# Substitutions in a nanobody designed against a DUF4160 domain-containing protein

A surface that mixes hydrocarbon with charge poses a chemical problem: a binder must cover the nonpolar side chains without stranding charged groups away from water or a partner. The site on this Terrabacteria group DUF4160 domain-containing protein was such a surface, formed by helices and neighbouring loops. All structures and effects described here were computed, with designs judged at their predicted interfaces, and none was measured.

Target sequence: MPELCRFNGLIIRMFFDDVKRHYKPHVHVIYNKYKATIALDGEVLSGKLPAKEMKRVLAWITLREDELYEAWTKAVRKEDFGKINP

Starting nanobody (VHH): QVQLVESGGGLVQAGGSLRLSCAASGYTSSIFLVGWYRQAPGKERELVAGIFLNVGITYYADSVKGRFTISRDNAKNTVYLQMNSLKPEDTAVYYCAARVRDFYGTKYWGQGTQVTVSS

The predicted pose of the binder on its target:
Amino acid sequence: MPELCRFNGLIIRMFFDDVKRHYKPHVHVIYNKYKATIALDGEVLSGKLPAKEMKRVLAWITLREDELYEAWTKAVRKEDFGKINP
Amino acid sequence: QVQLVESGGGLVQAGGSLRLSCAASGYTSSIFLVGWYRQAPGKERELVAGIFLNVGITYYADSVKGRFTISRDNAKNTVYLQMNSLKPEDTAVYYCAARVRDFYGTKYWGQGTQVTVSS
């Protein structure tokens, strides 16, 4: 599963096959034992994160939103999309 | 459709304050993320502050942390940027942008408002 970024113990991945179960752009986030699927609009689609880590993820999405939407477009097209800075 | 109108820019002395407003109209219930960007002459547009409207989680660029505060008034469909302790390097055109929960995640931009900080 392609990794977009990792910082502060967060691992953020994006992949296309999950689109069938979730209709909107999203990322998969891993932190310790926690896993969450978070839409780029901030909705938690599945799982959970501790409040502090959720805040960090949403701040990162705010900072990188254009790159995230570009990566999503490429993921849908099964193209490589590289990494995004923390 | 969403329309964004910035206001509150102007000329201010270093150390002073301004409050920018971003008034939204149209399908405003679909807006989930508002950001303030700035662009100085010869520089690329940069994100200054952002807010996820439903949860109120904010982001600030390091260059403005502690001086700028982003906030919202849901009843007025307006997002504010309170800019305190202004410096000449804060001089730029300030734009608000909003991303909506439509099929494409459309991003809308305001026209910009000039902020000039004199020494």

Numbering runs sequentially along each chain rather than following an antibody scheme. Each round altered the nanobody and was compared with the incumbent, the best design up to that point. Residues belong to the nanobody unless assigned to the target.

## 1. p.Phe32Leu and p.Gly50Ser

Combining p.Phe32Leu in CDR1 with p.Gly50Ser in CDR2 had a strongly negative predicted effect. Phe32 had rested against target Leu40 and Asp41, while Gly50 grazed target Thr62. The variant could not be placed reliably, so lost aromatic surface and crowding by serine remained untested explanations.

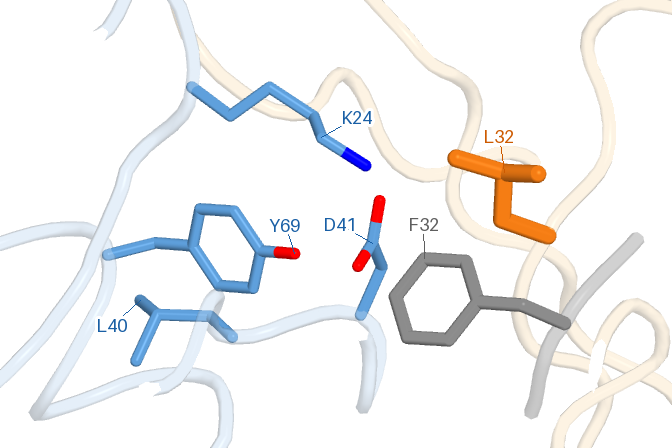
The p.Phe32Leu site near target Lys24, Leu40, Asp41 and Tyr69, with the old side chain gray, the new one orange and target residues blue. In every panel, a dashed line is a polar contact in that particular model; the description keeps to bonds found in a majority of the models.

## 2. p.Arg99Lys

With p.Arg99Lys in CDR3, computed binding was essentially unchanged. Arginine had formed salt bridges with target Glu65 and Asp66. Lysine kept only the Asp66 bridge but still lay against target Glu65 and Tyr69, and Phe103 gained contact with target Trp72. Either long cation apparently suited this acidic patch.

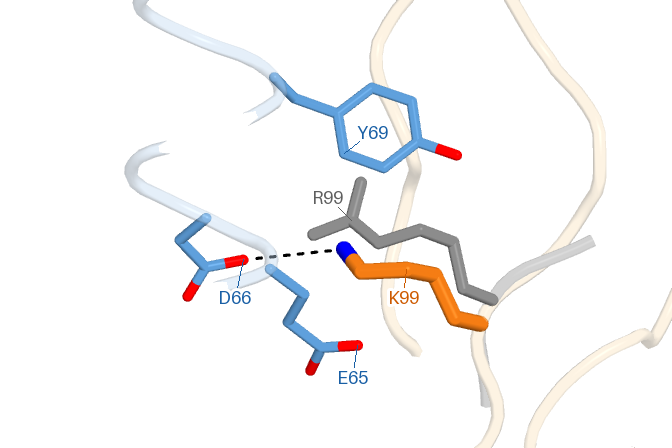
The p.Arg99Lys site beside target Glu65, Asp66 and Tyr69.

## 3. p.Phe32Leu and p.Leu33Ile

Computed binding went down when CDR1 carried p.Phe32Leu and p.Leu33Ile. Leu32 kept target Asp41 but lost Leu40, and residue 33 left target Thr62 and Glu65 for Asp41. Tyr104 reached target Thr73, but framework Tyr37 lost its hydrogen bond to target Glu65, and contacts with target Lys55 and Leu63 disappeared. The pair seemed to loosen the hold on the helical surface.

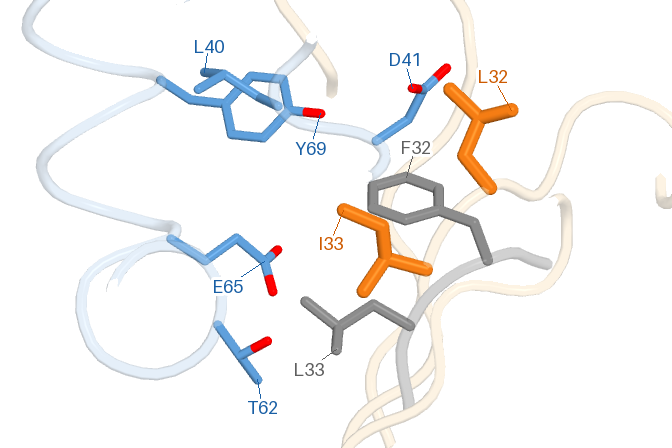
The p.Leu33Ile and p.Phe32Leu sites with target Leu40, Asp41, Thr62, Glu65 and Tyr69.

## 4. p.Gly56Asn

The predicted effect of p.Gly56Asn in CDR2 was neutral. Neither glycine nor asparagine made lasting contact with the target, so the added amide probably faced solvent.

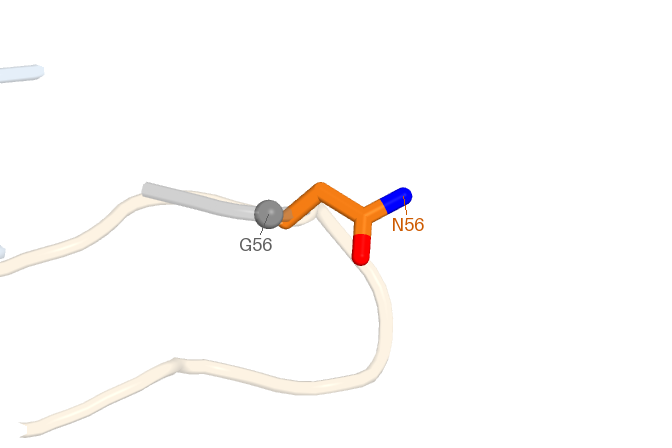
The p.Gly56Asn site, with no target residue near enough to draw.

## 5. p.Phe52Tyr and p.Val55Pro

Two CDR2 substitutions, p.Phe52Tyr and p.Val55Pro, together had a negative predicted effect. Phe52 had nestled among target Asp41, Gly42, Leu58 and Ile61, with Val55 just brushing target Leu58. No dependable complex emerged. A hydroxyl might have suited that largely nonpolar recess poorly, or proline might have distorted the loop.

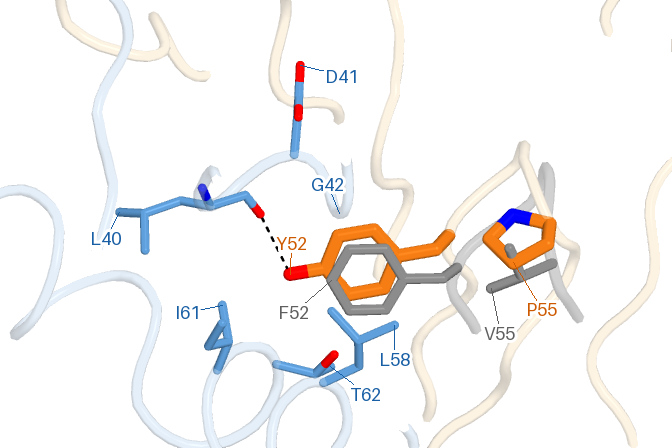
The p.Phe52Tyr and p.Val55Pro sites with target Leu40, Asp41, Gly42, Leu58, Ile61 and Thr62.

## 6. p.Leu33Phe

On its own, p.Leu33Phe sent computed binding sharply down. Leucine had fitted against target Thr62 and Glu65, whereas the phenylalanine variant had no well-defined binding mode. A six-membered ring was plausibly too bulky so close to the helix.

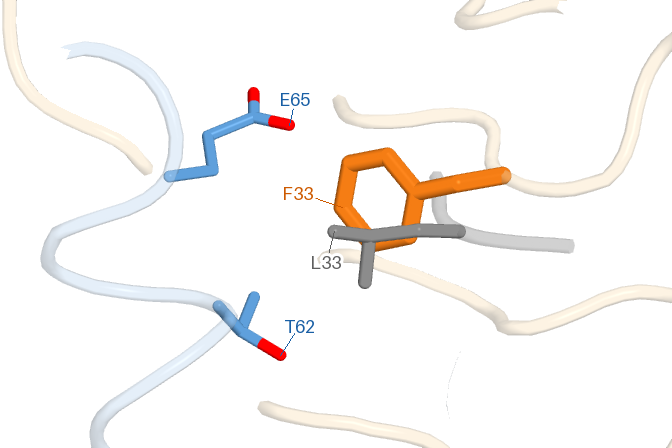
The p.Leu33Phe site beside target Thr62 and Glu65.

## 7. p.Phe52Tyr and p.Lys107Val

Pairing p.Phe52Tyr with p.Lys107Val in CDR3 gave a strongly negative predicted effect. Lys107 had formed salt bridges with target Glu65 and Asp66, which valine cannot do. The variant's placement was uncertain, and the lost charge could not be separated from the hydroxyl added at position 52.

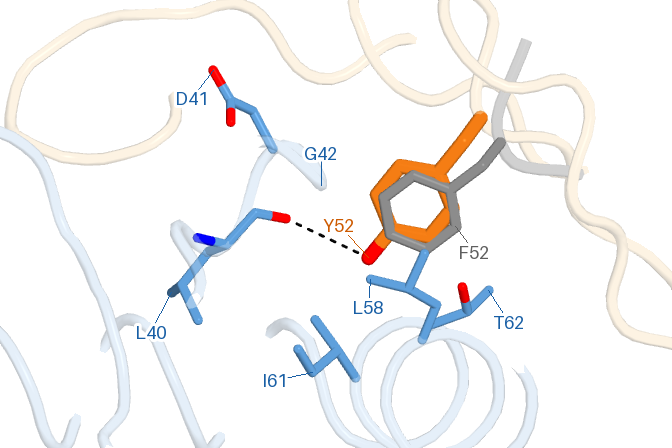
The p.Phe52Tyr site among target Leu40, Asp41, Gly42, Leu58, Ile61 and Thr62.

## 8. p.Phe52Leu

Computed binding held steady with p.Phe52Leu. Leucine retained target Asp41 and Leu58 but not Gly42 or Ile61, and other contacts with target Leu40 and Thr62 lapsed. Asn54 gained a hydrogen bond to the target Asp41 backbone, Ile57 reached target Ala59, and Arg101 approached the like-charged target Lys24. Gains and losses seemingly balanced, leaving a smaller hydrophobe adequate.

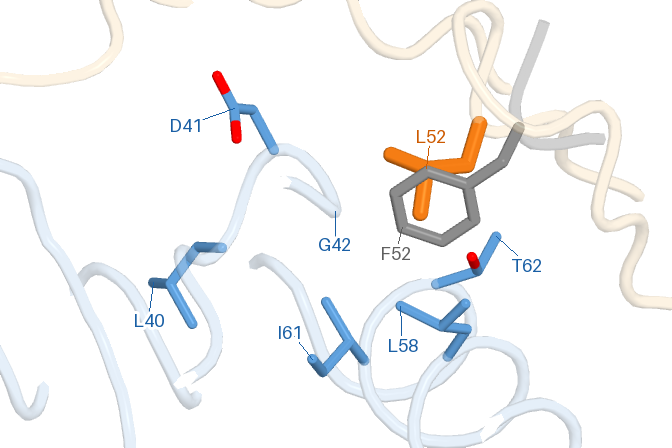
The p.Phe52Leu site among target Leu40, Asp41, Gly42, Leu58, Ile61 and Thr62.

## 9. p.Leu33His

Introducing p.Leu33His left computed binding about level. Histidine gave up target Glu65 but stayed against target Thr62 and hydrogen-bonded to it, while Tyr37 lost its bond to target Glu65. Smaller and more polar than phenylalanine's, this ring may have compensated by engaging the threonine.

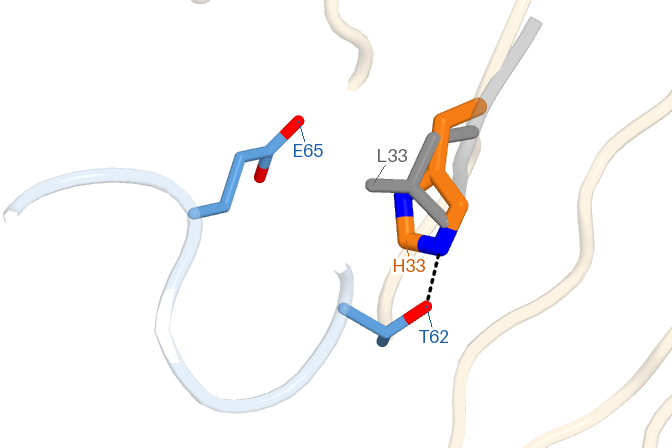
The p.Leu33His site beside target Thr62 and Glu65.

## 10. p.Ile57Arg

The predicted effect of p.Ile57Arg in CDR2 was strongly negative. Isoleucine had leaned on target Lys55 and Leu58, and the arginine variant could not be positioned with confidence. A long cation beside a lysine and a leucine would be expected to bring both repulsion and crowding.

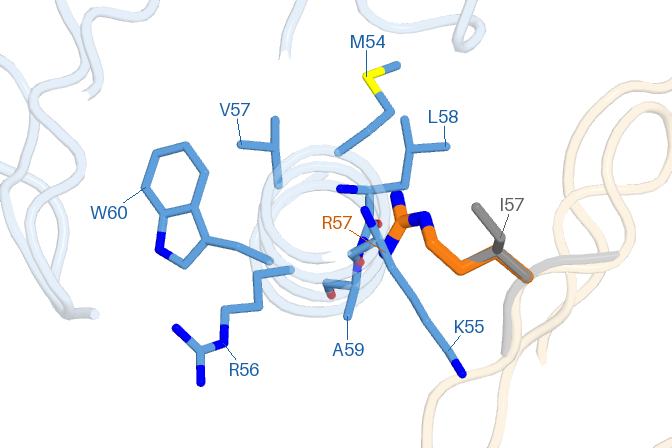
The p.Ile57Arg variant laid onto the earlier design's pose, beside target residues Met54 through Trp60.

## 11. p.Ile57Val

Computed binding went up with p.Ile57Val, and this variant became the incumbent. Valine, one carbon smaller, kept target Leu58 but no longer reached target Lys55. No new contact explained the gain, although a compact hydrophobe may have sat more easily against the helix.

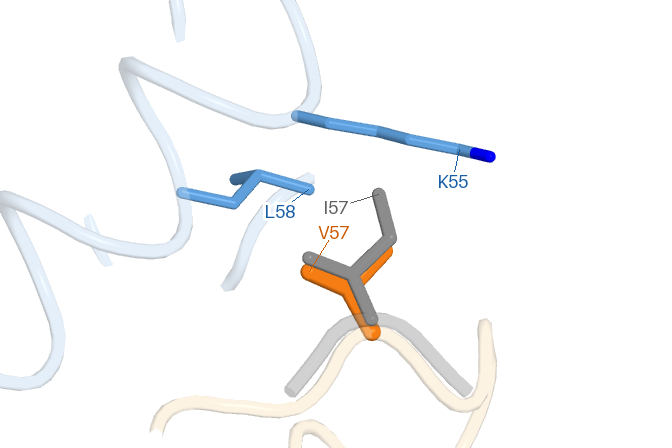
The p.Ile57Val site beside target Lys55 and Leu58.

## 12. p.Phe32Arg

Substitution p.Phe32Arg had no appreciable predicted effect and was not retained. In the incumbent, Phe32 touched target Leu40, Asp41 and Tyr69; arginine kept only Asp41, without a salt bridge. Leu33 shifted from target Thr62 to Asp41, Phe103 met target Tyr23, Tyr37 lost its hydrogen bond, and framework Leu47 released target Leu63. These contacts did not explain the level outcome.

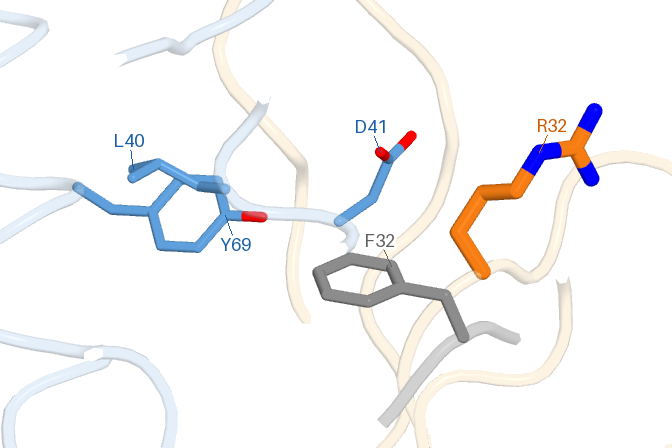
The p.Phe32Arg site near target Leu40, Asp41 and Tyr69.

## 13. p.Val55Ser and p.Thr58Pro

Together, p.Val55Ser and p.Thr58Pro in CDR2 had a positive predicted effect, and both joined Val57 in the incumbent. Serine skimmed target Leu58 as valine had, and proline lightly met target Ala59 where threonine had made no persistent contact. Such marginal contacts explained little. Serine may have reduced exposed hydrocarbon, or proline stiffened the backbone, but neither was tested alone.

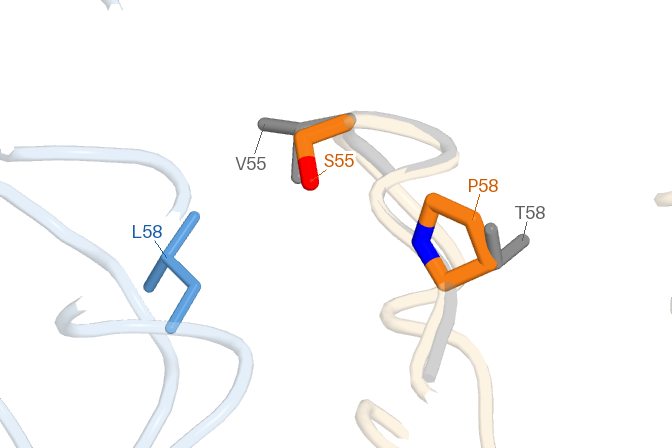
The p.Val55Ser and p.Thr58Pro sites, with target Leu58.

## 14. p.Phe52Ser and p.Tyr59His

Computed binding went down steeply with p.Phe52Ser and p.Tyr59His in CDR2. Serine made none of phenylalanine's contacts. Tyr59 had covered target Ala59, Thr62 and Leu63, whereas histidine kept only Thr62. Leu47 also came away from the helix, and Phe32 from target Leu40. New hydrogen bonds, from Tyr37 to target Asp66 and from the Phe103 backbone to target Trp72, apparently could not replace so much nonpolar packing.

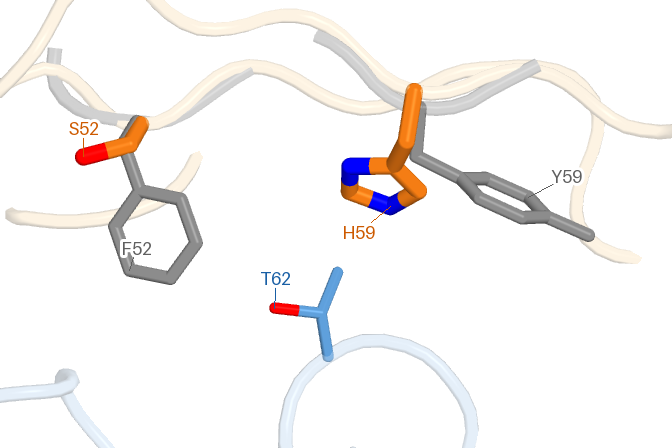
The p.Phe52Ser and p.Tyr59His sites with target Thr62, showing the old binder laid onto the new pose.

## 15. p.Leu33Glu and p.Pro58Val

The combination of p.Leu33Glu and p.Pro58Val had a large negative predicted effect. The nanobody adopted a different pose, with Glu33 near the like-charged target Glu70 and Val58 out of steady contact. Repulsion from target Glu65, leucine's former neighbour, could have driven the shift, though removing proline may have contributed.

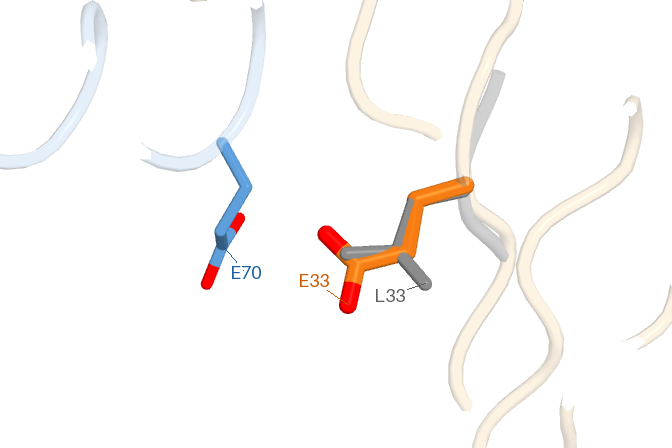
The p.Leu33Glu site near target Glu70, showing the old binder laid onto the new pose.

## 16. p.Phe32Arg

Repeated on the incumbent carrying Ser55 and Pro58, p.Phe32Arg drove computed binding far down. Arginine again kept target Asp41 while losing Leu40 and Tyr69. Leu33 lost target Thr62, Leu47 lost target Leu63, and Val57 lost a regained contact with target Lys55. Phe103 met target Phe16 and formed a backbone hydrogen bond to target Trp72. The losses resembled those of round 12, so the contacts left the difference largely unexplained; tolerance apparently depended on the surrounding design.

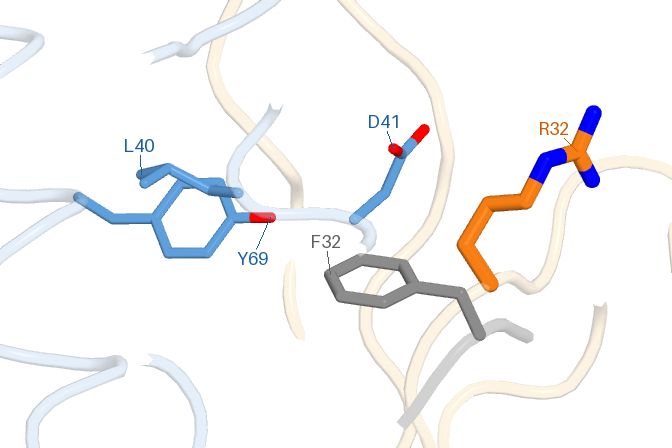
The p.Phe32Arg site with target Leu40, Asp41 and Tyr69.

## 17. p.Asn54Gly

With p.Asn54Gly in CDR2, the predicted effect was negligible. Neither residue engaged the target consistently, suggesting that the amide was dispensable.

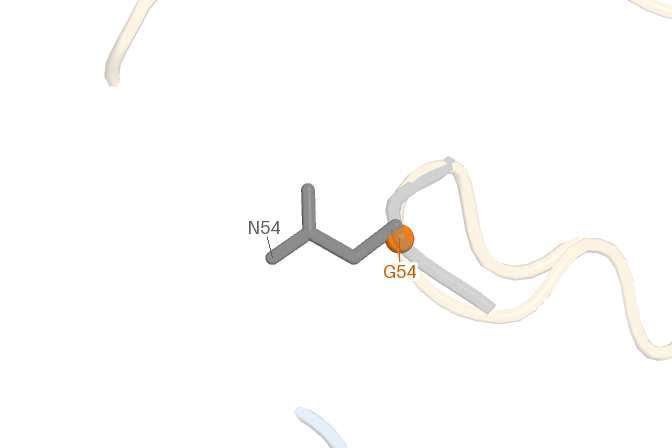
The p.Asn54Gly site, with no target residue within drawing range.

## 18. p.Phe103Pro

Computed binding went up with p.Phe103Pro in CDR3, which was adopted. Phenylalanine had lain against target Trp72 and Val76, whereas proline only brushed target Pro25 and Trp72. Since direct contact diminished, the gain may have come from restraining the loop that carries Arg99, Arg101 and Lys107.

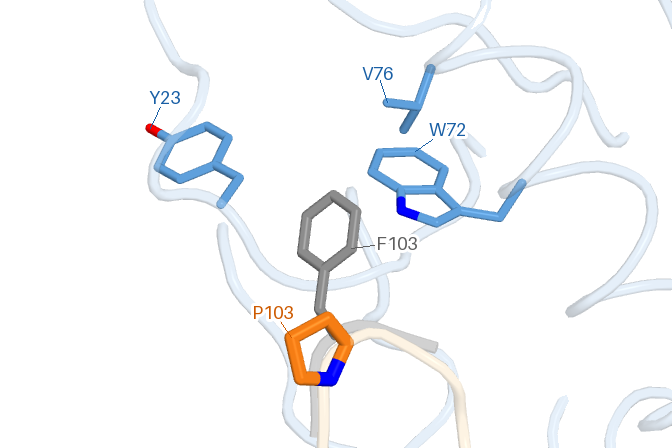
The p.Phe103Pro site with target Tyr23, Trp72 and Val76.

## The resulting design and what the predictions favored

The best design carried p.Val55Ser, p.Ile57Val, p.Thr58Pro and p.Phe103Pro. Its computed binding was far above that of the starting nanobody, and its interface was predicted with confidence.

Final sequence: QVQLVESGGGLVQAGGSLRLSCAASGYTSSIFLVGWYRQAPGKERELVAGIFLNSGVPYYADSVKGRFTISRDNAKNTVYLQMNSLKPEDTAVYYCAARVRDPYGTKYWGQGTQVTVSS

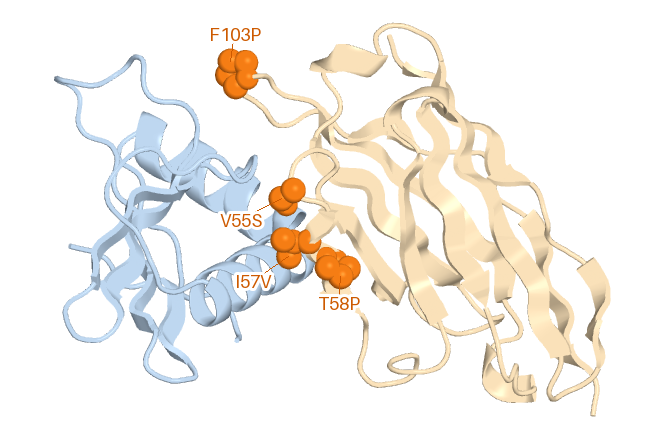
The whole final complex, with the target pale blue, the binder pale orange and side chains differing from the start as orange spheres.

The predictions favored nonpolar cover along the target helix from Lys55 to Leu63, supplied by Leu33, Leu47, Phe52, Val57 and Tyr59, with Phe32 against target Leu40, Asp41 and Tyr69. Position 33 accepted leucine or histidine, position 52 phenylalanine or leucine, and position 57 did best with compact valine.

The target's acidic residues were met by cations: Arg99 and Lys107 bridged to target Glu65 and Asp66, and Arg101 to target Asp41 despite nearby target Lys24. Lysine also served at 99. Tyr37 added a hydrogen bond to target Glu65. At the margins, the predictions favored proline at 103 and the Ser55–Pro58 pair, and were indifferent to the changes at 54 and 56.

They disfavored phenylalanine at 33, arginine at 57 and, depending on background, arginine at 32. Leucine at 32, isoleucine or glutamate at 33, tyrosine or serine at 52, histidine at 59 and valine at 107 appeared only in unfavorable pairs, and so warranted caution without individual blame.